The starting design was a 71-residue, four-helix minibinder that sat against the transcriptional regulator MraZ from Eubacteriales, mainly through its first and fourth helices.

Target sequence: MFIGTYNNSIDVKNRMIVPSKYRDRLGKECILTKGIDRCLYIYDINDWENLLEKIDKLPESDPKVRAFVRHICGNAVSCGFDKQGRIIIPAELKEYAQIDKDLVTIGAMRKIEVWAKEQWNAPDNENRMDTEEFNQTLAAYNF

Starting design: SEEERKERLRAVLAKQFGEDFADKFMDALERGDRKEIYQLFAQLIKEQDLDPRQLQMFLDLLDTVEERMSQ

A model of the two together, with the target as the first chain:
């Protein structure tokens, strides 16, 4: 389970340090993709495989499902960590998330979210609070 | 308590997906009817104009279902 909030930055080679607390769970590689909002998601391999199994159960004939699949799966890349625990963010993903330099990295239970600091501080807080309430309720119920 | 957790889950489902879905989902979940749960998901996607955030919430809800049914 990923938790916590970290401030970091992207370097001139489009690399970001993944917090060491997260790297212990992620292992040797991870999956980086577009988030639903203007952010990025990082999954460990097992959580990614579980996500793919769930997606396979959704109605493929529905255009909303196909668009969601293209967004999440079609933009996914496998990332390895360098010796300093950094991953490279591809230019297309950096542009999607509107990342310039300063980042906020958030544990979101089964995934990590990577936000440009300006996007994280944007005034669209109601949607994030609704999502947080939903996720907290699911975690409590599953226990 | 278990009843308090069930009511909270029903409430957040109703807020996001409507009272009818929430009631049917909770009933199917309590009966352990995995087939009906997936049918309810498919029907919801067909009938509602869900945004991508709501689709992600669906996938998270499926995690809860799979973990509960495996226990």
């Amino acid at each position: 389970m990923f938790i916590g909030t970290y401030n970091n930055s992207i370097d001139v080679k489009n690399r970001m340090i993944v917090p060491s607390k997260y790297r212990d769970r992620l292992g040797k590689e991870c999956i980086l993709t577009k988030g639903i909002d203007r952010c990025l998601y990082i999954y460990d391999i097992n959580d990614w495989e579980n996500l793919l199994e769930k997606i396979d159960k959704l109605p493929e004939s529905d255009p909303k499902v196909r668009a969601f699949v293209r967004h999440i799966c079609g933009n996914a890349v496998s990332c390895g960590f360098d010796k300093q625990g950094r991953i490279i963010i591809p230019a297309e993903l950096k542009e999607y998330a509107q990342i310039d330099k300063d980042l906020v990295t958030i544990g979101a239970m089964r995934k990590i979210e990577v936000w440009a600091k300006e996007q994280w501080n944007a005034p669209d807080n109601e949607n994030r609070m609704d999502t947080e309430e939903f996720n907290q309720t699911l975690a409590a119920y599953n226990f | 308590s278990e009843e308090e957790r069930k009511e909270r889950l029903r409430a957040v489902l109703a807020k996001q997906f409507g009272e009818d879905f929430a009631d049917k989902f909770m009933d199917a979940l309590e009966r352990g009817d995995r087939k009906e749960i997936y049918q309810l998901f498919a029907q919801l996607i067909k009938e509602q104009d869900l945004d991508p955030r709501q689709l992600q919430m669906f996938l998270d809800l499926l995690d809860t279902v799979e973990e509960r049914m495996s226990q």

Binder helix 1 lay along target Glu133, Phe134, Thr137 and Tyr141. Helix 4 reached across to target Ile36 and Phe68 and formed salt bridges with target Lys54, Lys57 and Arg110. All structures and binding effects here were computed by a prediction model, with none measured at the bench. Each design was made from, and compared with, the best one so far, called the parent.

## Design 1: position 57

The replacement p.Met57Asn changed a helix 4 methionine that rested on target Thr131 and Phe134. The design was predicted to bind more tightly and became the parent. Asn57 kept the contact with target Phe134, which binder Gln16 now also reached. A compact polar side chain may suit this spot, where the target's aromatic ring has polar neighbours.

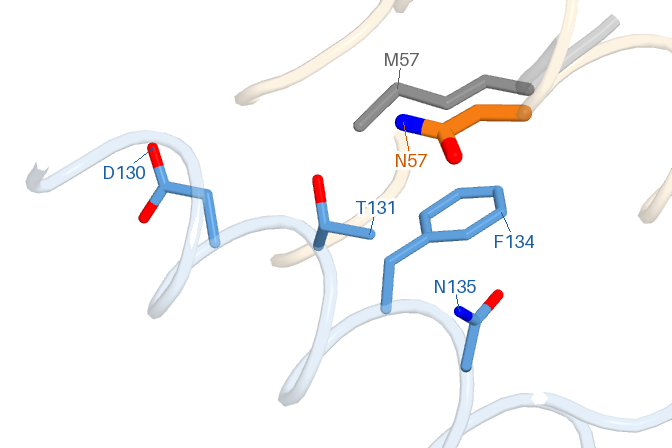
The p.Met57Asn site, with the old side chain in gray, the new one in orange, and target Asp130, Thr131, Phe134 and Asn135 in blue. Here and below, any dashes link polar atoms that lie close in one sampled model; a bond that most other predictions lack is treated as absent in the text.

## Design 2: positions 52 and 63

Here p.Pro52Ile was paired with p.Asp63Lys. In helix 4, Pro52 had touched target Ile36, while Asp63 had bridged to target Lys54 and lain against target Arg110. The pair was predicted to be very damaging, and the binder could not be placed reliably. Putting lysine beside positive target residues plausibly caused repulsion, although the isoleucine may have contributed.

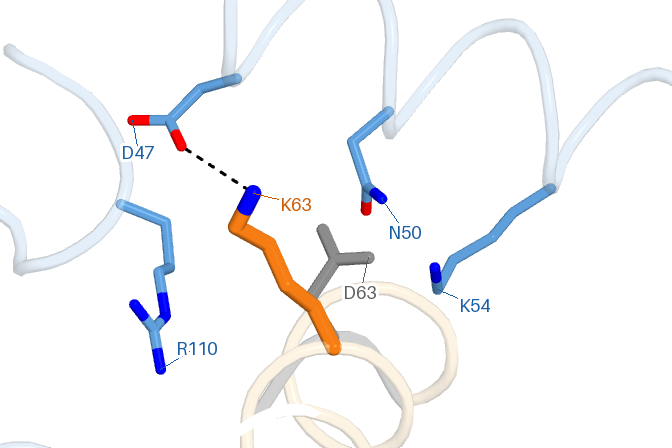
The replacement p.Asp63Lys beside target Asp47, Asn50, Lys54 and Arg110.

## Design 3: position 29

In helix 2, p.Leu29Thr shortened a leucine that contacted target Tyr141 and Phe143. It was predicted to be tolerated, with no real gain, so the parent stayed. Thr29 only grazed target Tyr141, but binder Phe41 and Thr64 picked up target Leu58 and Leu138, respectively, perhaps offsetting the loss.

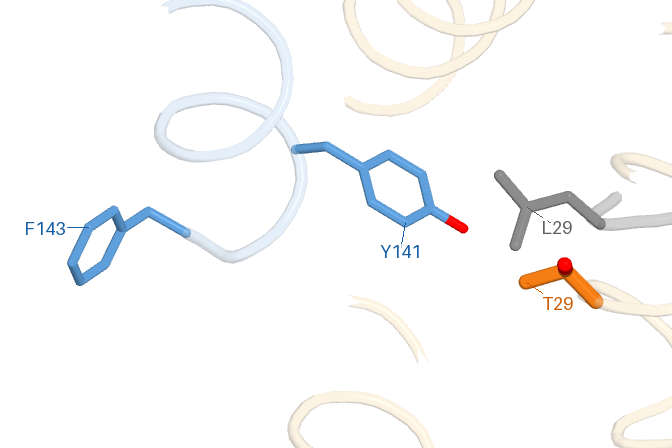
The p.Leu29Thr site with target Tyr141 and Phe143.

## Design 4: position 57

With p.Asn57Val, the asparagine against target Phe134 became a branched hydrophobic residue. This was expected to reduce affinity. Val57 touched target Thr131 and Phe134, as methionine had, and binder Gln16 lost its contact with that ring. Both hydrophobic residues thus trailed asparagine, suggesting a polar preference, and valine's low helix propensity may have added a cost.

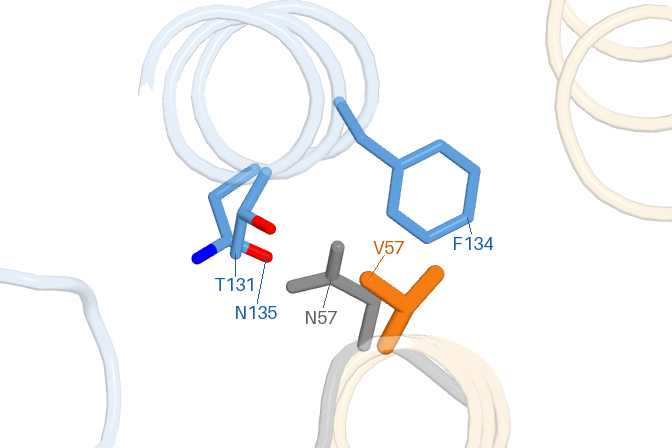
The replacement p.Asn57Val near target Thr131, Phe134 and Asn135.

## Design 5: position 66

The replacement p.Glu66Ala removed a helix 4 carboxylate that formed a salt bridge with target Lys54 in the parent. The design was predicted to bind more weakly, and no dependable arrangement of the complex emerged. Because this replacement came alone, it suggested that an acid facing the target's lysines was useful.

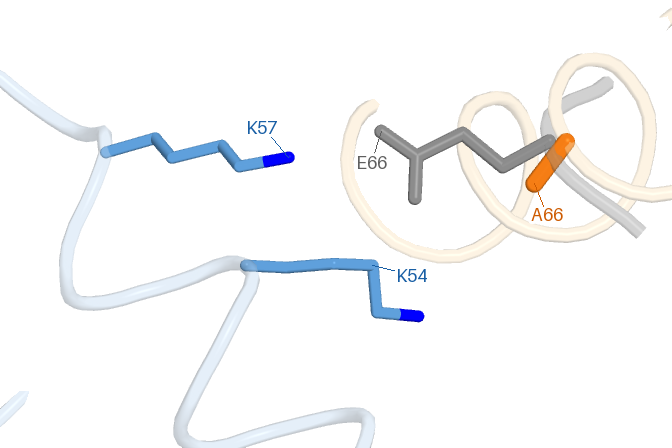
The p.Glu66Ala site with target Lys54 and Lys57.

## Design 6: positions 8 and 17

Helix 1 received p.Arg8Tyr and p.Phe17Leu, at residues that had leaned on target Thr137 and Phe134, respectively. Together they were expected to reduce affinity. The binder's placement was uncertain, so lost aromatic packing against target Phe134 was only one possible explanation.

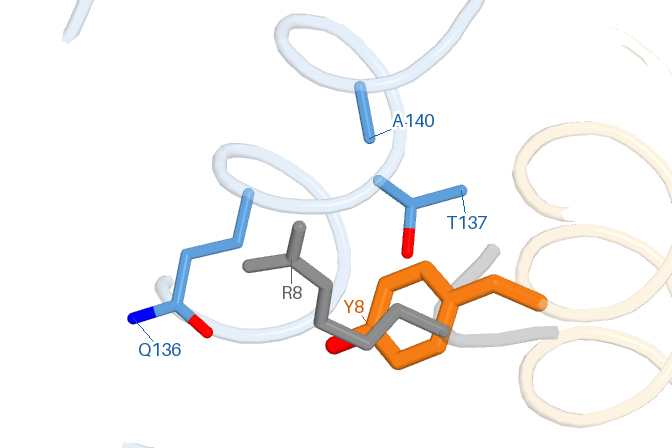
The replacement p.Arg8Tyr near target Gln136, Thr137 and Ala140.

## Design 7: positions 13 and 53

This design combined p.Leu13Phe in helix 1 with p.Arg53Lys in helix 4. The leucine had contacted target Phe134, and the arginine had paired with target Asp37 and touched target Asn127. Weaker binding was predicted, without a trustworthy structure. The larger ring may have crowded the interface, or lysine may have been a poor substitute for arginine's broad guanidinium group.

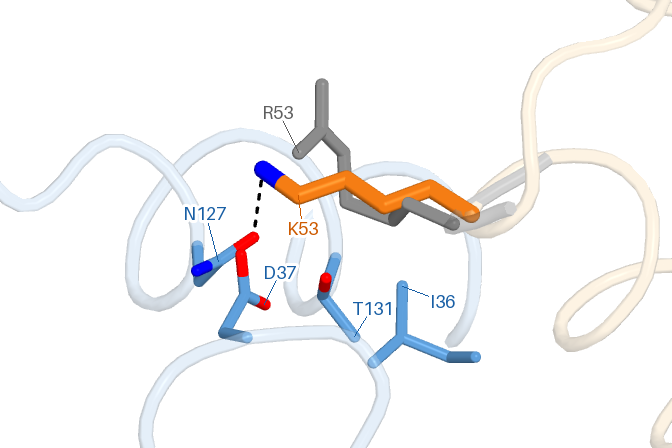
The p.Arg53Lys site among target Ile36, Asp37, Asn127 and Thr131.

## Design 8: positions 25 and 50

The replacements p.Phe25Thr, in helix 2, and p.Leu50Lys, in the loop before helix 4, altered residues that just brushed target Phe143 and Lys64, respectively. The design was predicted to bind much more weakly and had no well-defined position on MraZ. Such slight contacts hardly explained the loss, so one or both hydrophobic residues may have supported the binder's own fold.

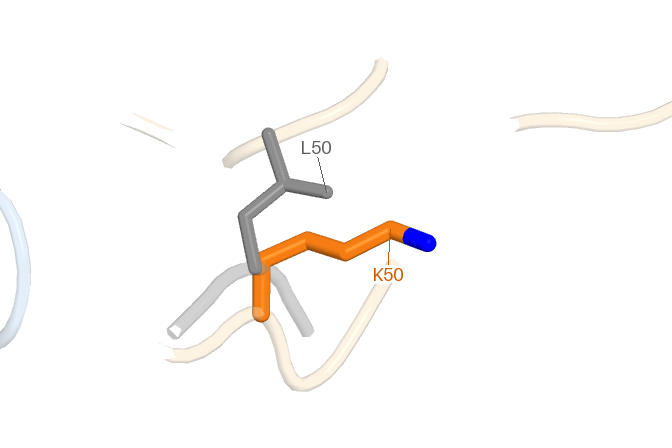
The p.Leu50Lys site, with no target residue close enough to be drawn.

## Design 9: positions 5 and 52

Next came p.Arg5Leu with p.Pro52Met. The helix 1 arginine had skimmed target Ala140 and Tyr141, and the proline at the start of helix 4 had rested on target Ile36. The pair was expected to enhance affinity greatly, and both replacements were carried forward.

Leu5 remained peripheral, whereas Met52 spread across target Ile36, Ala67, Phe68 and His71. Binder Asp63 also gained a salt bridge to target Arg110. A long, flexible side chain filling this largely hydrophobic patch was the likeliest reason, though neither replacement was tested alone.

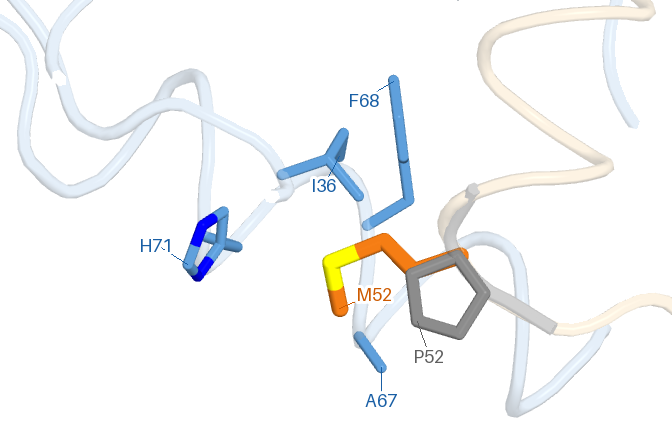
The replacement p.Pro52Met with target Ile36, Ala67, Phe68 and His71.

## Design 10: positions 29 and 62

Two leucines were enlarged by p.Leu29Phe and p.Leu62Phe. The first had contacted target Tyr141 and Phe143, and the second, in helix 4, target Lys54. Predicted binding became much weaker. Phe29 retained only target Tyr141 and Phe62 stayed on target Lys54, while binder Arg68 lost a hydrogen bond to the backbone of target Leu138. The bulkier rings may have disturbed the surrounding packing.

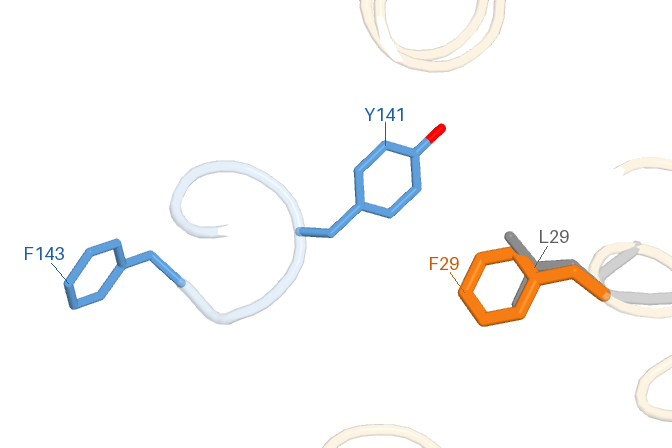
The p.Leu29Phe site beside target Tyr141 and Phe143.

## Design 11: positions 50 and 53

Acids were introduced by p.Leu50Glu and p.Arg53Asp. In this parent, the leucine lay against target Lys64, and the arginine touched target Ile36 and Asn127 while bridging to target Asp37. The combination was predicted to be severely damaging and gave no reliable complex. Asp53 probably repelled target Asp37, and the loop may also have missed its leucine.

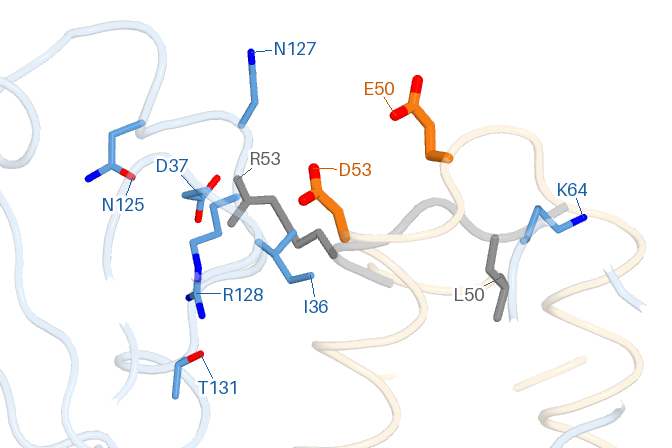
The replacements p.Arg53Asp and p.Leu50Glu, with target residues including Ile36, Asp37, Lys64 and Asn127.

## Design 12: positions 8 and 52

Here p.Arg8Asn accompanied p.Met52Leu. The arginine had scarcely reached target Thr137, while the methionine had covered target Ile36, Ala67, Phe68 and His71. The design was predicted to bind more weakly. Asn8 stayed marginal, and Leu52 kept the patch except for target His71, suggesting that methionine's extra reach mattered, although the replacements were not separated.

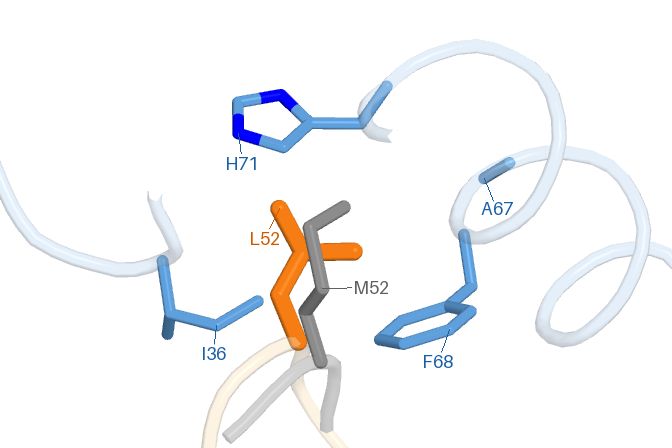
The p.Met52Leu site with target Ile36, Ala67, Phe68 and His71.

## Design 13: positions 9 and 55

This design carried p.Leu9Phe and p.Leu55Phe. Leu9 in helix 1 had met target Thr137 and Tyr141, and Leu55 in helix 4 had met target Lys64, Val65 and Phe68. The pair was expected to reduce affinity.

Phe9 added target Leu138 and Phe143, and Phe55 added target Leu58. However, binder Leu13, Leu29 and Ile45 lost their respective contacts with target Phe134, Tyr141 and Leu58. The rings seemed to gain surface at their neighbours' expense.

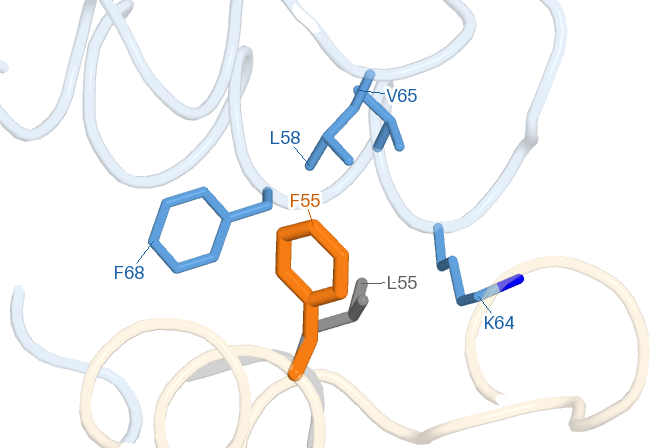
The replacement p.Leu55Phe among target Leu58, Lys64, Val65 and Phe68.

## Design 14: positions 9 and 50

The replacement p.Leu9Phe, at the leucine on target Thr137 and Tyr141, was now joined by p.Leu50Met, at the leucine on target Lys64. This combination was predicted to be damaging. Met50 made only faint contact, Phe9 again extended to target Leu138 and Phe143, and binder Leu29 again lost target Tyr141. The repeated pattern pointed to excess bulk at position 9, without proving it.

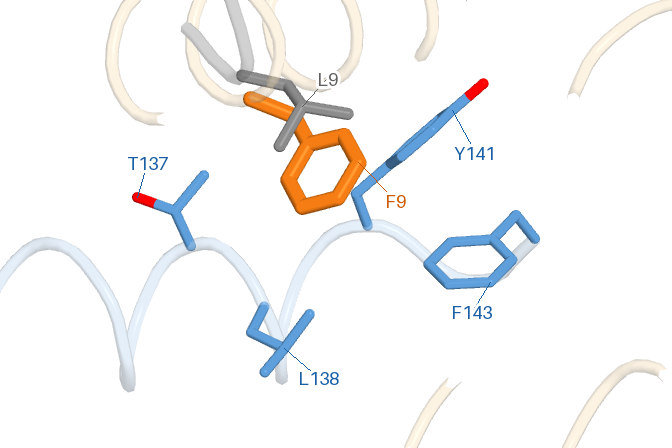
The p.Leu9Phe site with target Thr137, Leu138, Tyr141 and Phe143.

## Design 15: positions 53 and 61

Helix 4 received p.Arg53Lys and p.Leu61Phe. The arginine had engaged target Ile36, Asp37 and Asn127, and the leucine target Leu138. The design was predicted to bind far more weakly. Both new residues kept those partners, so the local contacts did not explain the drop. Farther away, binder Lys15 lost its salt bridge to target Asp130, possibly reflecting a disturbance of helix 1.

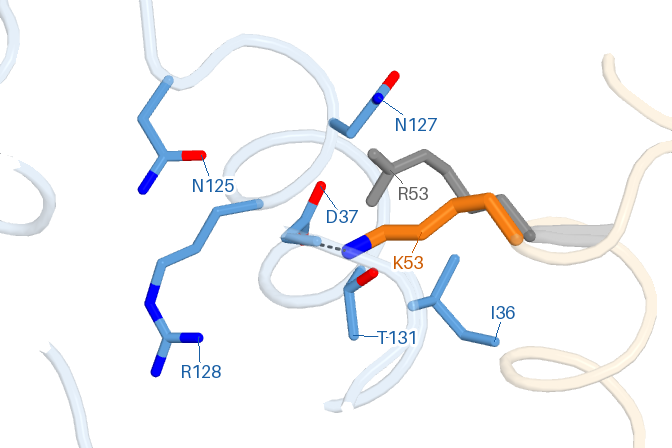
The replacement p.Arg53Lys, with target residues including Ile36, Asp37, Asn127 and Thr131.

## Design 16: positions 49 and 60

Two acids became small hydroxyl residues through p.Asp49Ser and p.Asp60Thr. Asp49 in the loop had grazed target Lys64, and Asp60 in helix 4 had lightly touched target Lys111, Asn135 and Leu138. The pair was predicted to be advantageous, and this design became the parent.

Ser49 hydrogen-bonded to target Asp62 and made a backbone hydrogen bond with target Lys64, while Thr60 remained marginal. Binder Arg53 gained a hydrogen bond to the backbone of target Asn127, and binder Gln56 one to target Tyr41. Exchanging a negative charge for a donor near target Asp62 plausibly helped, but Thr60 may have shared the credit.

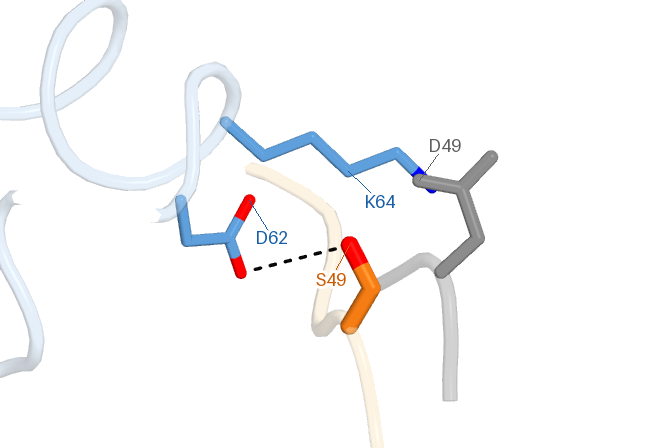
The p.Asp49Ser site beside target Asp62 and Lys64.

## Design 17: positions 6 and 48

The replacements p.Lys6Glu and p.Gln48Glu changed a helix 1 lysine lying on target Tyr141 and a loop glutamine just within reach of target Asp62. Predicted binding was essentially unchanged, and the parent was kept. Each glutamate only skimmed the same partner, while binder Lys15 gained a salt bridge to target Glu126. Both sites were probably peripheral enough to accept the charge.

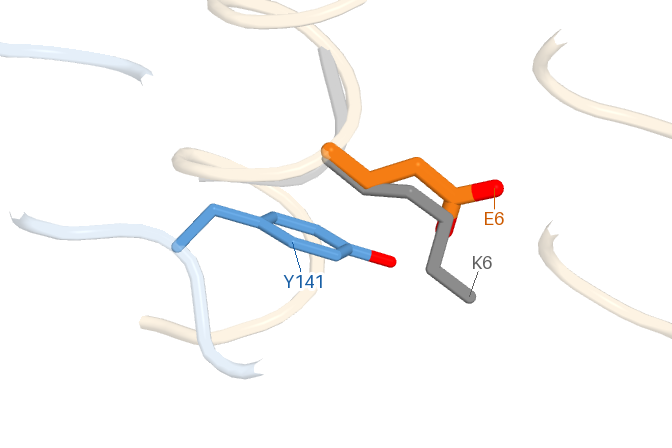
The replacement p.Lys6Glu next to target Tyr141.

## Design 18: positions 52 and 61

Here p.Met52Leu was combined with p.Leu61Phe. The methionine had spanned target Ile36, Ala67, Phe68 and His71, and the leucine had touched target Leu138. The pair was expected to reduce affinity sharply, and the binding geometry was unresolved. Each replacement had already appeared in a less favored design, consistent with too little reach at 52 and too much bulk at 61.

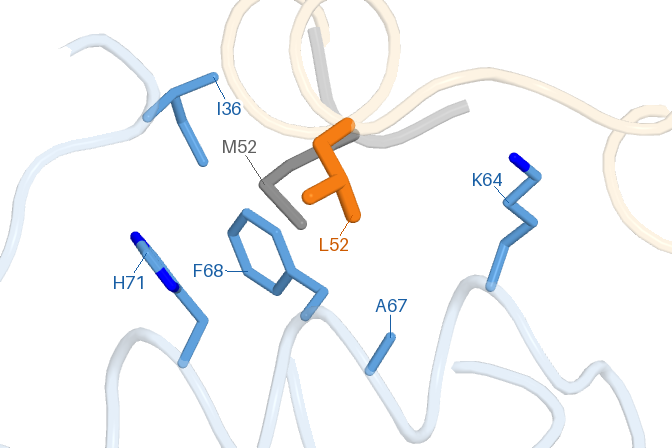
The p.Met52Leu site with target Ile36, Lys64, Ala67, Phe68 and His71.

## Design 19: positions 13 and 51

This design paired p.Leu13Lys, at the leucine against target Phe134, with p.Asp51Ser, at a loop residue brushing target Lys64. It was predicted to bind much more weakly. Lys13 found no stable target partner, Ser51 stayed marginal, and the binder shifted, losing helix 1 contacts with target Thr137, Ala140 and Tyr141. A charge in a hydrophobic position was the more likely cause.

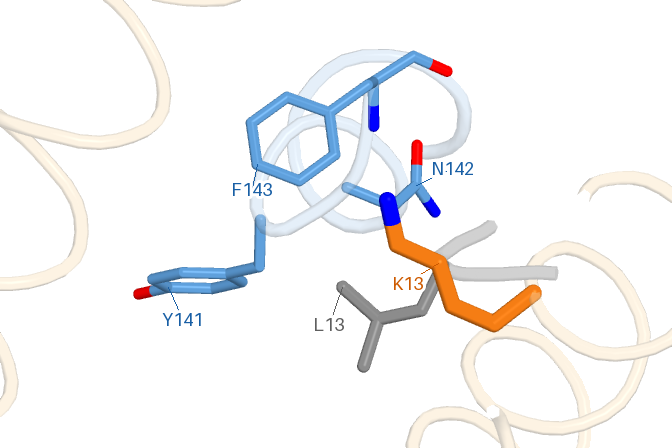
The replacement p.Leu13Lys, with the old binder laid onto the new pose, near target Tyr141, Asn142 and Phe143.

## The resulting design and what MraZ favored

Design 16 was the best overall, carrying p.Arg5Leu, p.Asp49Ser, p.Pro52Met, p.Met57Asn and p.Asp60Thr. It was predicted to bind far more tightly than the starting design, with a confidently modelled interface.

Final design: SEEELKERLRAVLAKQFGEDFADKFMDALERGDRKEIYQLFAQLIKEQSLDMRQLQNFLTLLDTVEERMSQ

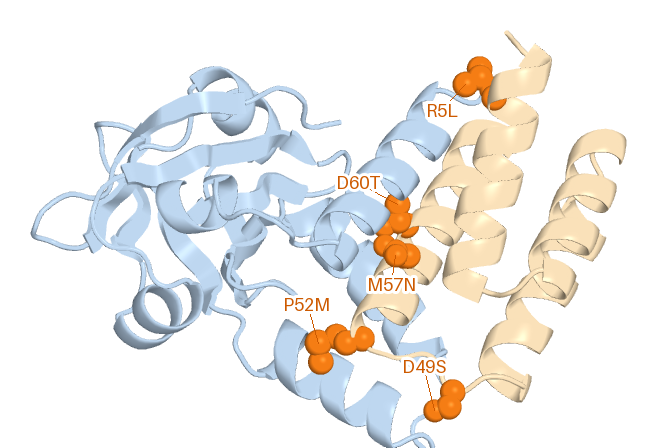
The whole final complex, with the target in pale blue, the binder in pale orange, and side chains that differ from the start as orange spheres.

The predictions favored a binder covering two hydrophobic areas. Binder Met52, Leu55 and Leu59 gathered around target Phe68, with a long, flexible side chain preferred at 52. Binder Leu9, Leu13, Phe17 and Leu61 covered the stretch from target Phe134 to Tyr141, with a small polar Asn57 alongside. Around these areas, the favored design placed Arg53 against target Asp37, acids at 63, 66 and 67 toward target Lys54 and Arg110, and a neutral hydrogen-bond donor at 49 beside target Asp62.

Most replacements came in pairs, so individual preferences remained inferences. With that caveat, the predictions favored avoiding charge reversal at binder positions 53 and 63, loss of the acid at 66, charged residues at 13 and 50, and phenylalanine in place of the interface leucines, even where the larger ring touched more of the target.